Mutations in a nanobody designed against FliS

The target was the flagellar export chaperone FliS from Vagococcus: MTYNNKGNSAYVNNQILTASPKKLIEILYEAGIKHSKLAIFHLDQGNLQEINTQLIKVQDIVLELKYAVAPTPDSDVPDQLISLYDFMYNQLLLANTEKNKERVELVKKMLEELLETWLVL

The starting nanobody, numbered sequentially along its chain, was: EVQLVESGGGLVQPGGSLTLSCAASGSDFSSTDMAWYRQAPGKKRELVAGITSGSFTFYMDSVKGRFTISRDNAKNSVYLQMNSLRAEDTAVYYCAADENVYGRGYEYWGQGTLVTVSS

Folding the sequences together gives this model.
């Protein structure tokens, strides 16, 4: 991320502490994509410990995204997003149990499309 | 346990249309995620389209804009409208259900319905 994969944690924490709600969601999507890519790499390599670690990070990010959904009384978009995040969470559980790269690729694609949509709002 | 019955497959010419239906029974359909998969001869089964319990839809790139997935919770049914069909859409199409309860991860499958796109 910008904020760098080995950078000082103060730079990352300051970005999070001062980020707008829109920027916080952007950071979560980007982190979810990053950890999904790492999980896919380790699935190709057979590194079971790293597969588990990376998928748990994606699961945690998906939960954070779910709980960040704000209610909007005149729209069904929040319920649609919640149902999508629940679907993604379950796909990640199954991916880890089955060691199924295709499920992780689906979740990564969904996160990428969500990020693209989010950036133009 | 969820039971799924597909219907609507058949022989159709290129450029034609078909509607696949899947009737579900045996669980709370409104809380179930649904999907259509297909398997062409000699290929792995692949996701075509999905619809979450909250009605979020998603599609593989090869069918986006041509196929539309929908659900009718009152009829416990999911549909796949297939337009502008091409020879590469020839496959056995399977309805799938994911109860998405506490990470159990059951995927229930129907028997499949054959779609053949040929002149």

All structures, and every verdict on whether a mutation strengthened, weakened or preserved binding, were computed rather than measured.

Round 1 made Gly54Ala+Ser55Gly in the binder's CDR2, where both residues grazed target Gln80 and Ser83. With the pair in place, predicted affinity was far lower. No reliable pose emerged to show new contacts. Moving the glycine may have disturbed the loop's turn, though neither mutation was tested alone.

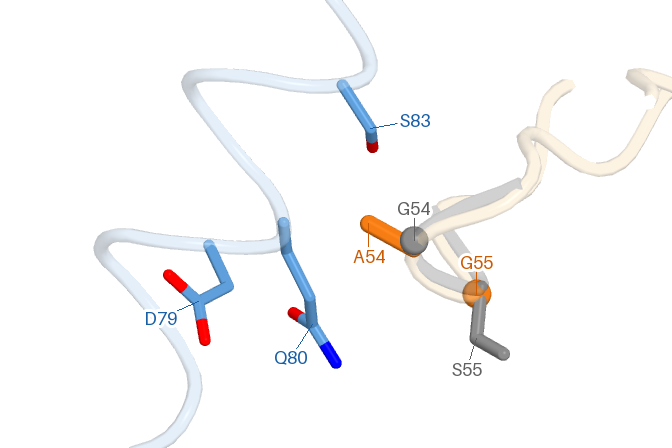
Gly54Ala+Ser55Gly is overlaid on the earlier pose, with old side chains gray, new ones orange, and target Asp79, Gln80 and Ser83 blue. Only one of the repeated predictions is pictured each time, with dashes for its possible hydrogen bonds; a bond that most other predictions lack is treated as absent in the text.

Round 2 put Ser53Ala into the template, meaning the best design so far, which was still the starting one. This CDR2 serine lightly touched target Ser83. The computed outcome for engagement of the target was a loss. The variant could not be placed with confidence, and so faint a contact did not explain the result.

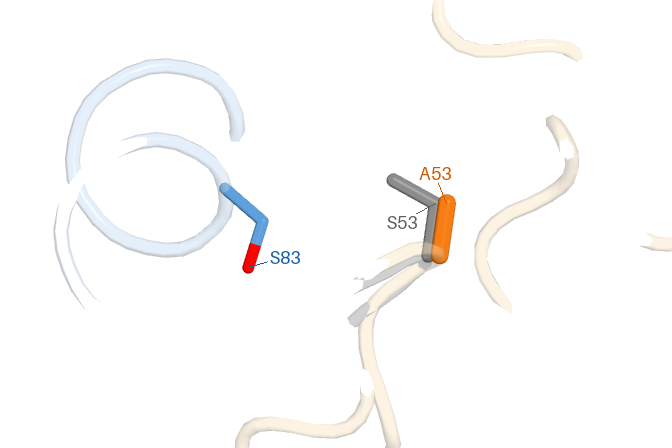
Ser53Ala is shown beside target Ser83.

Round 3 tried Thr52Tyr in CDR2. The threonine hydrogen-bonded to target Ser83 and rested against both it and Phe87. Compared with the template, predicted binding suffered a large loss. The pose was uncertain, but an aromatic ring was probably too big for this snug site.

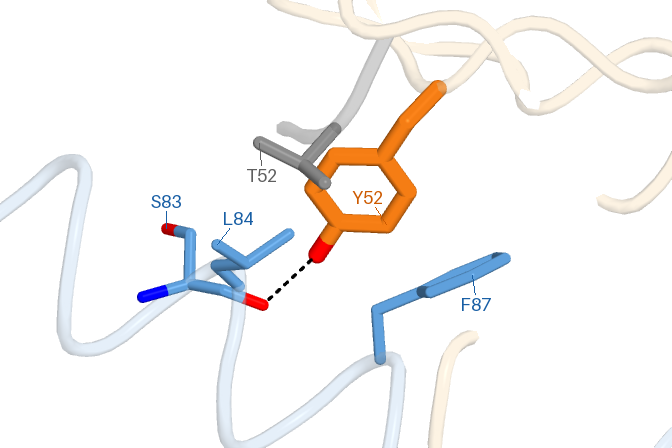
Thr52Tyr is shown with target Ser83, Leu84 and Phe87.

Round 4 combined Phe58Ile+Glu107Gln. In CDR2, Phe58 lay against target Phe87, Leu106 and Met110, while Glu107 in CDR3 had no steady partner. Once both mutations were in, modelled affinity fell sharply, and no dependable complex was found. Isoleucine may have covered the hydrophobic patch less well than a flat ring, although its effect was not isolated.

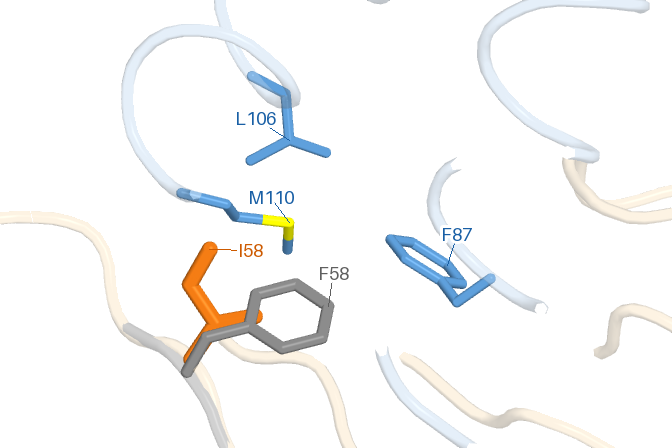
Phe58Ile is overlaid on the earlier pose near target Phe87, Leu106 and Met110.

Round 5 tested Thr52Val+Ser55Asn, replacing the threonine bonded to target Ser83 and the serine that brushed Gln80 and Ser83. The predicted effect on engagement was a large loss, with the binding geometry unresolved. Valine has threonine's shape without its hydroxyl, so a missing hydrogen bond was a plausible cause, but Asn55 could also have contributed.

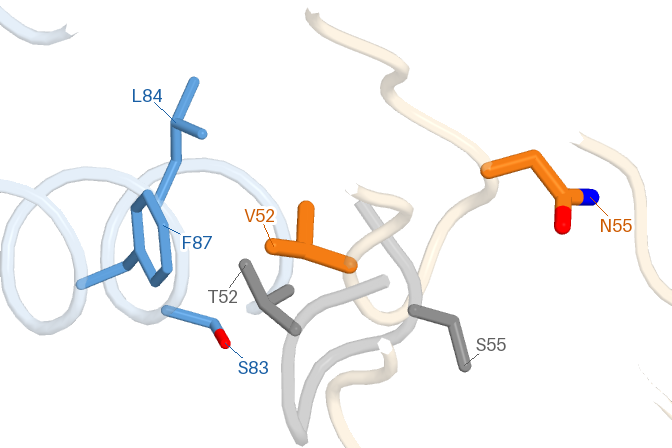
Thr52Val+Ser55Asn is shown with target Ser83, Leu84 and Phe87.

Round 6 introduced Asp33Arg in CDR1, where the aspartate sat against target Phe87. Relative to the template, computed binding was far worse, and no trustworthy pose was available. Arginine's length or its opposite charge may have been hard to accommodate beside that ring.

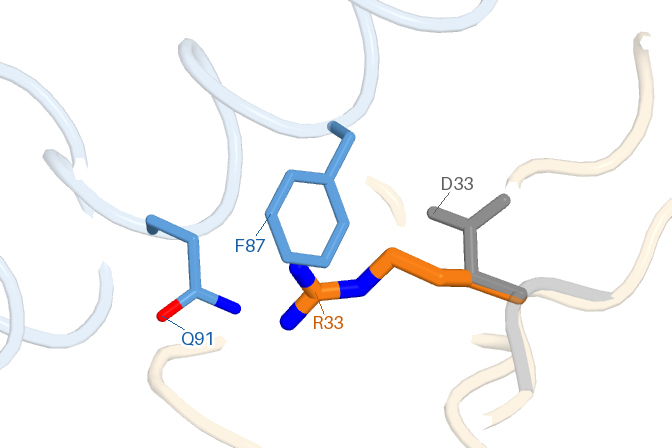
Asp33Arg is overlaid on the earlier pose near target Phe87 and Gln91.

Round 7 made Gly54Leu, at the glycine skimming target Gln80 and Ser83. With leucine there, expected affinity was much lower. Its contacts could not be assigned, but a side chain here might have crowded the target helix or strained a backbone shape suited to glycine.

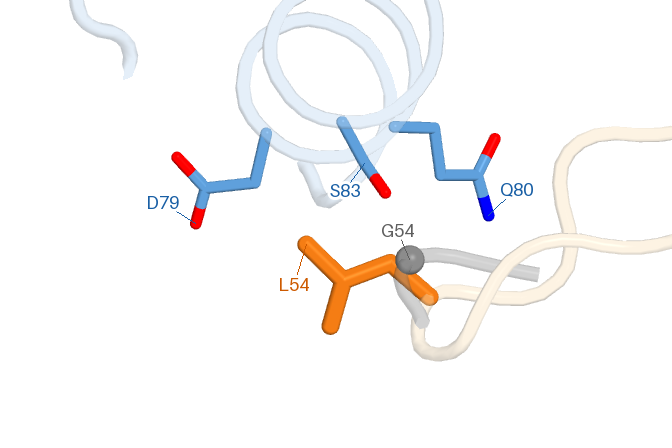
Gly54Leu is shown with target Asp79, Gln80 and Ser83.

Round 8 tried Phe56Ile in CDR2, whose ring leaned on target Gln80 and Leu84. The modelled result for engagement was a heavy loss, without a convincing pose. Since isoleucine is also hydrophobic, the ring's reach and flat face seemed to matter.

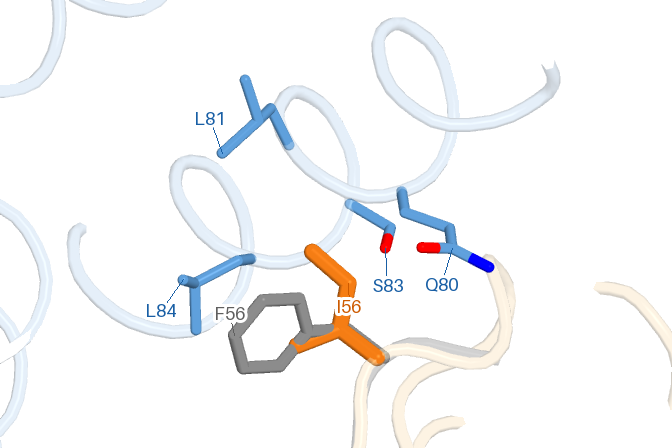
Phe56Ile is overlaid on the earlier pose near target Gln80, Leu81, Ser83 and Leu84.

Round 9 tried Phe56Tyr, at the same ring beside target Gln80 and Leu84. Against the template, predicted binding showed a gain, and this variant became the template. Tyrosine kept both contacts. Its hydroxyl may have suited the partly polar surroundings, but no new side-chain contact accounted for the improvement.

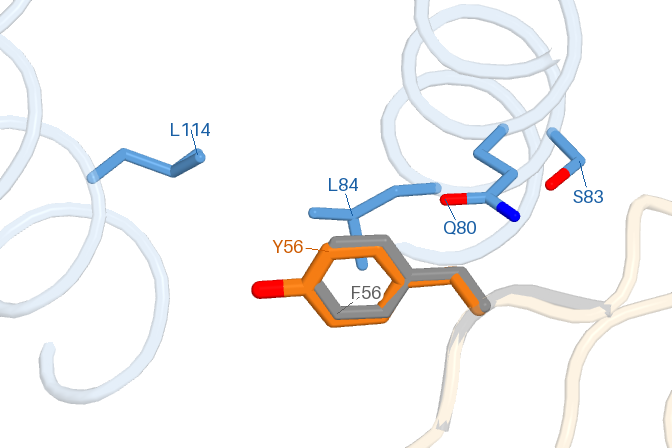
Phe56Tyr is shown with target Gln80, Ser83, Leu84 and Leu114.

Round 10 combined Gly54Leu+Gly103Ser. In the new template, the Gly54 backbone hydrogen-bonded to target Ser83, and Gly103 in CDR3 just reached target Leu93. With both replaced, computed affinity was far lower and the pose was unreliable. Gly54Leu had been very costly alone, so it probably sufficed to explain this loss, leaving the effect of Ser103 unknown.

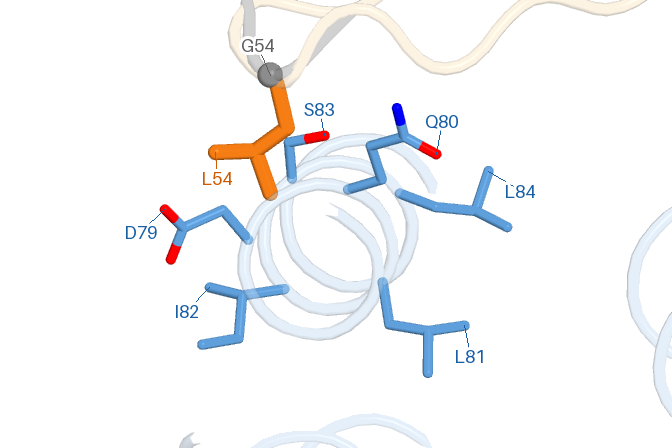
Gly54Leu is overlaid on the earlier pose beside target Asp79 through Leu84.

Round 11 made Tyr56Thr, replacing the ring that met target Gln80 and Leu84. The predicted consequence for engagement was a large loss. No clear pose remained, but threonine and isoleucine together suggested that smaller, branched side chains could not stand in for an aromatic one here.

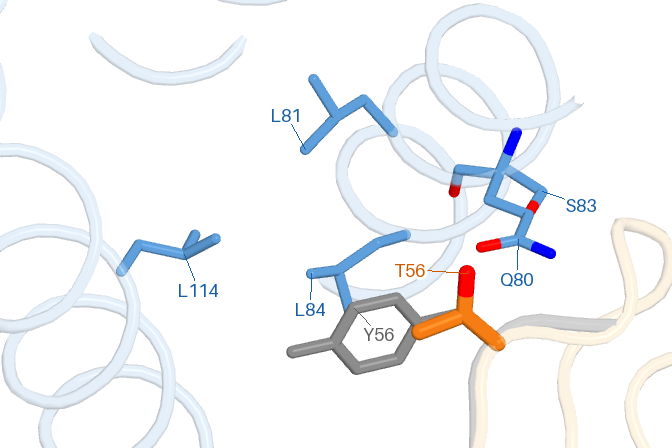
Tyr56Thr is overlaid on the earlier pose near target Gln80, Leu81, Ser83, Leu84 and Leu114.

Round 12 tested Ser53Tyr+Gly105Asn. Ser53 made only glancing contact with target Ser83, as did Gly105 in CDR3 with target Leu94. Compared with the template, modelled binding improved, and both mutations were carried forward. Tyr53 lay against target Ser83 and Asp86 and hydrogen-bonded to Asp86, while Asn105 hydrogen-bonded to target Asn90 and pressed against Leu94. Both apparently filled underused space, though their contributions could not be separated.

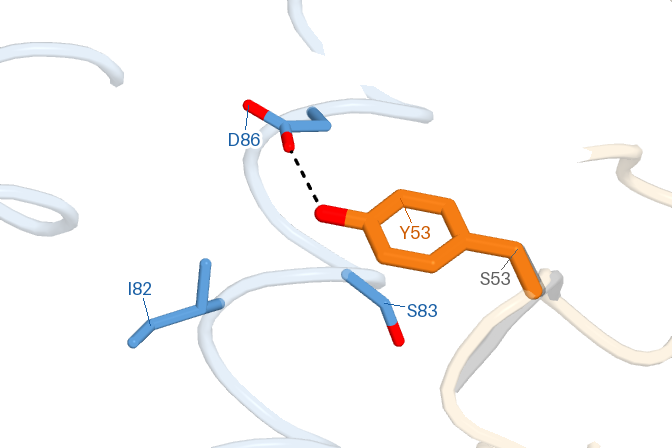
Ser53Tyr is shown with target Ile82, Ser83 and Asp86.

Round 13 combined Phe58Leu+Glu107Lys. Phe58 contacted target Phe87 and Met110, and Glu107 now formed a salt bridge with target Arg103. Once the pair was in, expected affinity dropped steeply, and the complex could not be modelled confidently. Losing the ring, placing a positive charge near the arginine, or both could have been responsible.

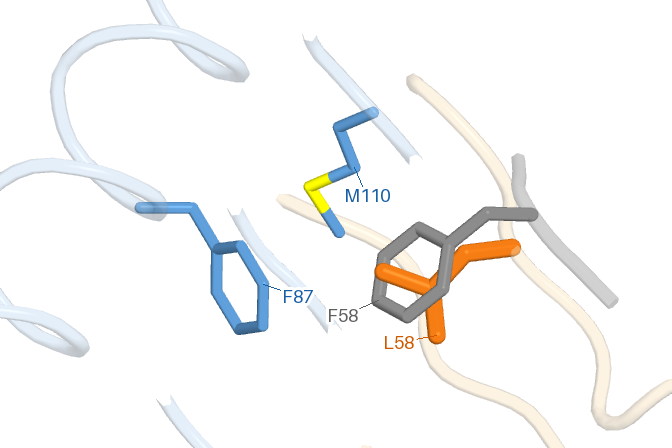
Phe58Leu is shown with target Phe87 and Met110.

Round 14 made Tyr56Phe+Asn105Ala. Tyr56 rested on target Gln80 and Leu84, while Asn105 bonded to target Asn90 and touched Leu94. The computed outcome for engagement was a large improvement, making this the template. Phe56 kept the same partners, and Ala105 gave up the hydrogen bond but nestled against target Asn90, Leu93 and Leu94.

Elsewhere, binder Asp98 gained a hydrogen bond to target Gln91, and binder Glu107 came near the like-charged target Glu98. Two like-charge pairings disappeared, binder Asp61 with target Glu113 and binder Lys64 with target Lys109, as did the salt bridge from Lys64 to Glu113. Because tyrosine had earlier beaten phenylalanine at 56, a close fit of alanine's methyl group against the leucines was an attractive explanation, but no variant isolated it.

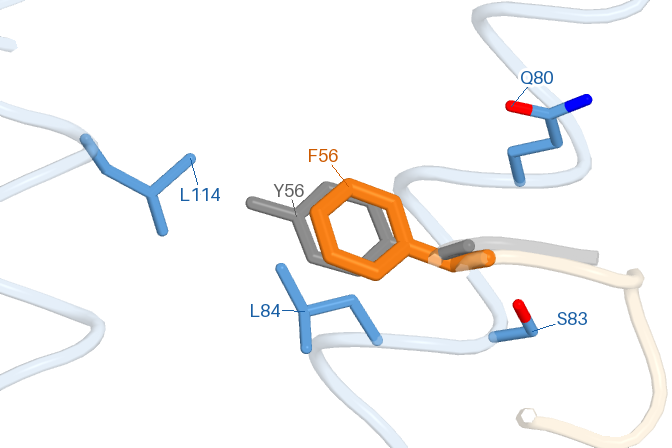
Tyr56Phe is shown with target Gln80, Ser83, Leu84 and Leu114.

Round 15 tried Asp98Ile+Asn100Leu in CDR3, where the old residues hydrogen-bonded to target Gln91 and Asn90, respectively. Against the template, predicted binding was about a wash, and the pair was not kept. Ile98 met target Leu94, and Leu100 lay against Asn90. New nonpolar contact may have offset the lost bonds.

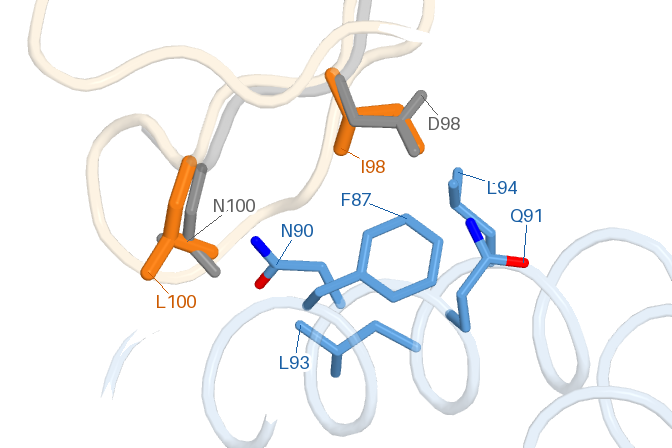
Asp98Ile+Asn100Leu is shown with target Phe87, Asn90, Gln91, Leu93 and Leu94.

Round 16 tested Tyr53Leu+Asp98Ser. Tyr53 covered target Ser83 and Asp86 and hydrogen-bonded to the latter, while Asp98 bonded to target Gln91. With these mutations, modelled affinity was far lower, so the template stayed. Leu53 retained only Ser83, Ser98 scarcely reached Gln91, and the backbone bond from binder Gly54 to Ser83 vanished. Since Asp98 had been replaceable in round 15, losing the tyrosine seemed the likelier cause, although both rounds involved paired mutations.

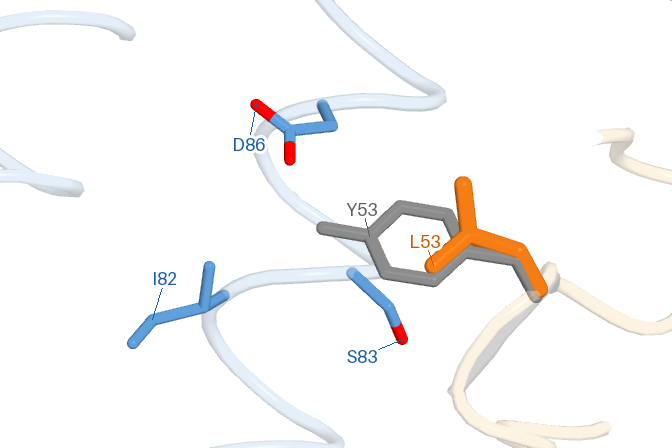
Tyr53Leu is shown with target Ile82, Ser83 and Asp86.

The best design came from round 14 and differed from the start by Ser53Tyr+Gly105Ala. It had a confidently modelled interface and far better predicted binding than the start, with this sequence: EVQLVESGGGLVQPGGSLTLSCAASGSDFSSTDMAWYRQAPGKKRELVAGITYGSFTFYMDSVKGRFTISRDNAKNSVYLQMNSLRAEDTAVYYCAADENVYGRAYEYWGQGTLVTVSS

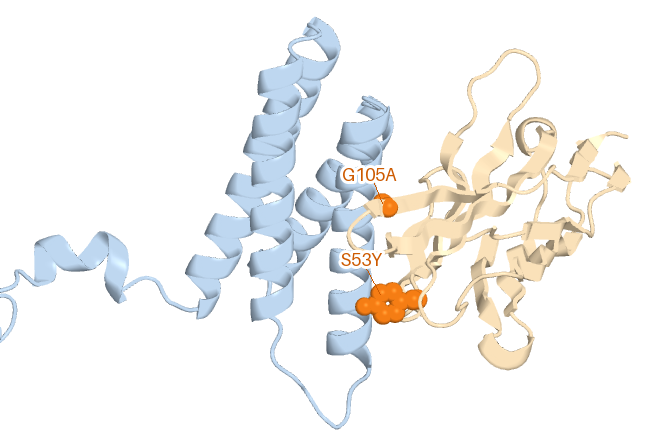
The final complex is shown with the target pale blue, the binder pale orange, and side chains that differ from the start as orange spheres.

On this helical face of FliS, the predictions favored a closely fitted CDR2. That meant a small hydroxyl-bearing Thr52 and the backbone of Gly54 bonding to target Ser83, Tyr53 reaching target Asp86, and an aromatic ring at 56 against target Gln80 and Leu84. They also favored keeping Asp33 beside target Phe87 and, on evidence from paired mutations only, Phe58 over target Phe87 and Met110.

In CDR3, the preferred design set a compact Ala105 against target Asn90, Leu93 and Leu94, while positions 98 and 100 accepted either the polar or the hydrophobic pair. Binder Glu107 and Asp61 formed salt bridges with target Arg103 and Lys109, and framework Leu47 met target Leu106, though none was tested alone. The predictions argued against bulk at 52, a side chain at 54, arginine at 33 and loss of the ring at 56, and more tentatively against removing the rings at 53 and 58 or reversing the charge at 107.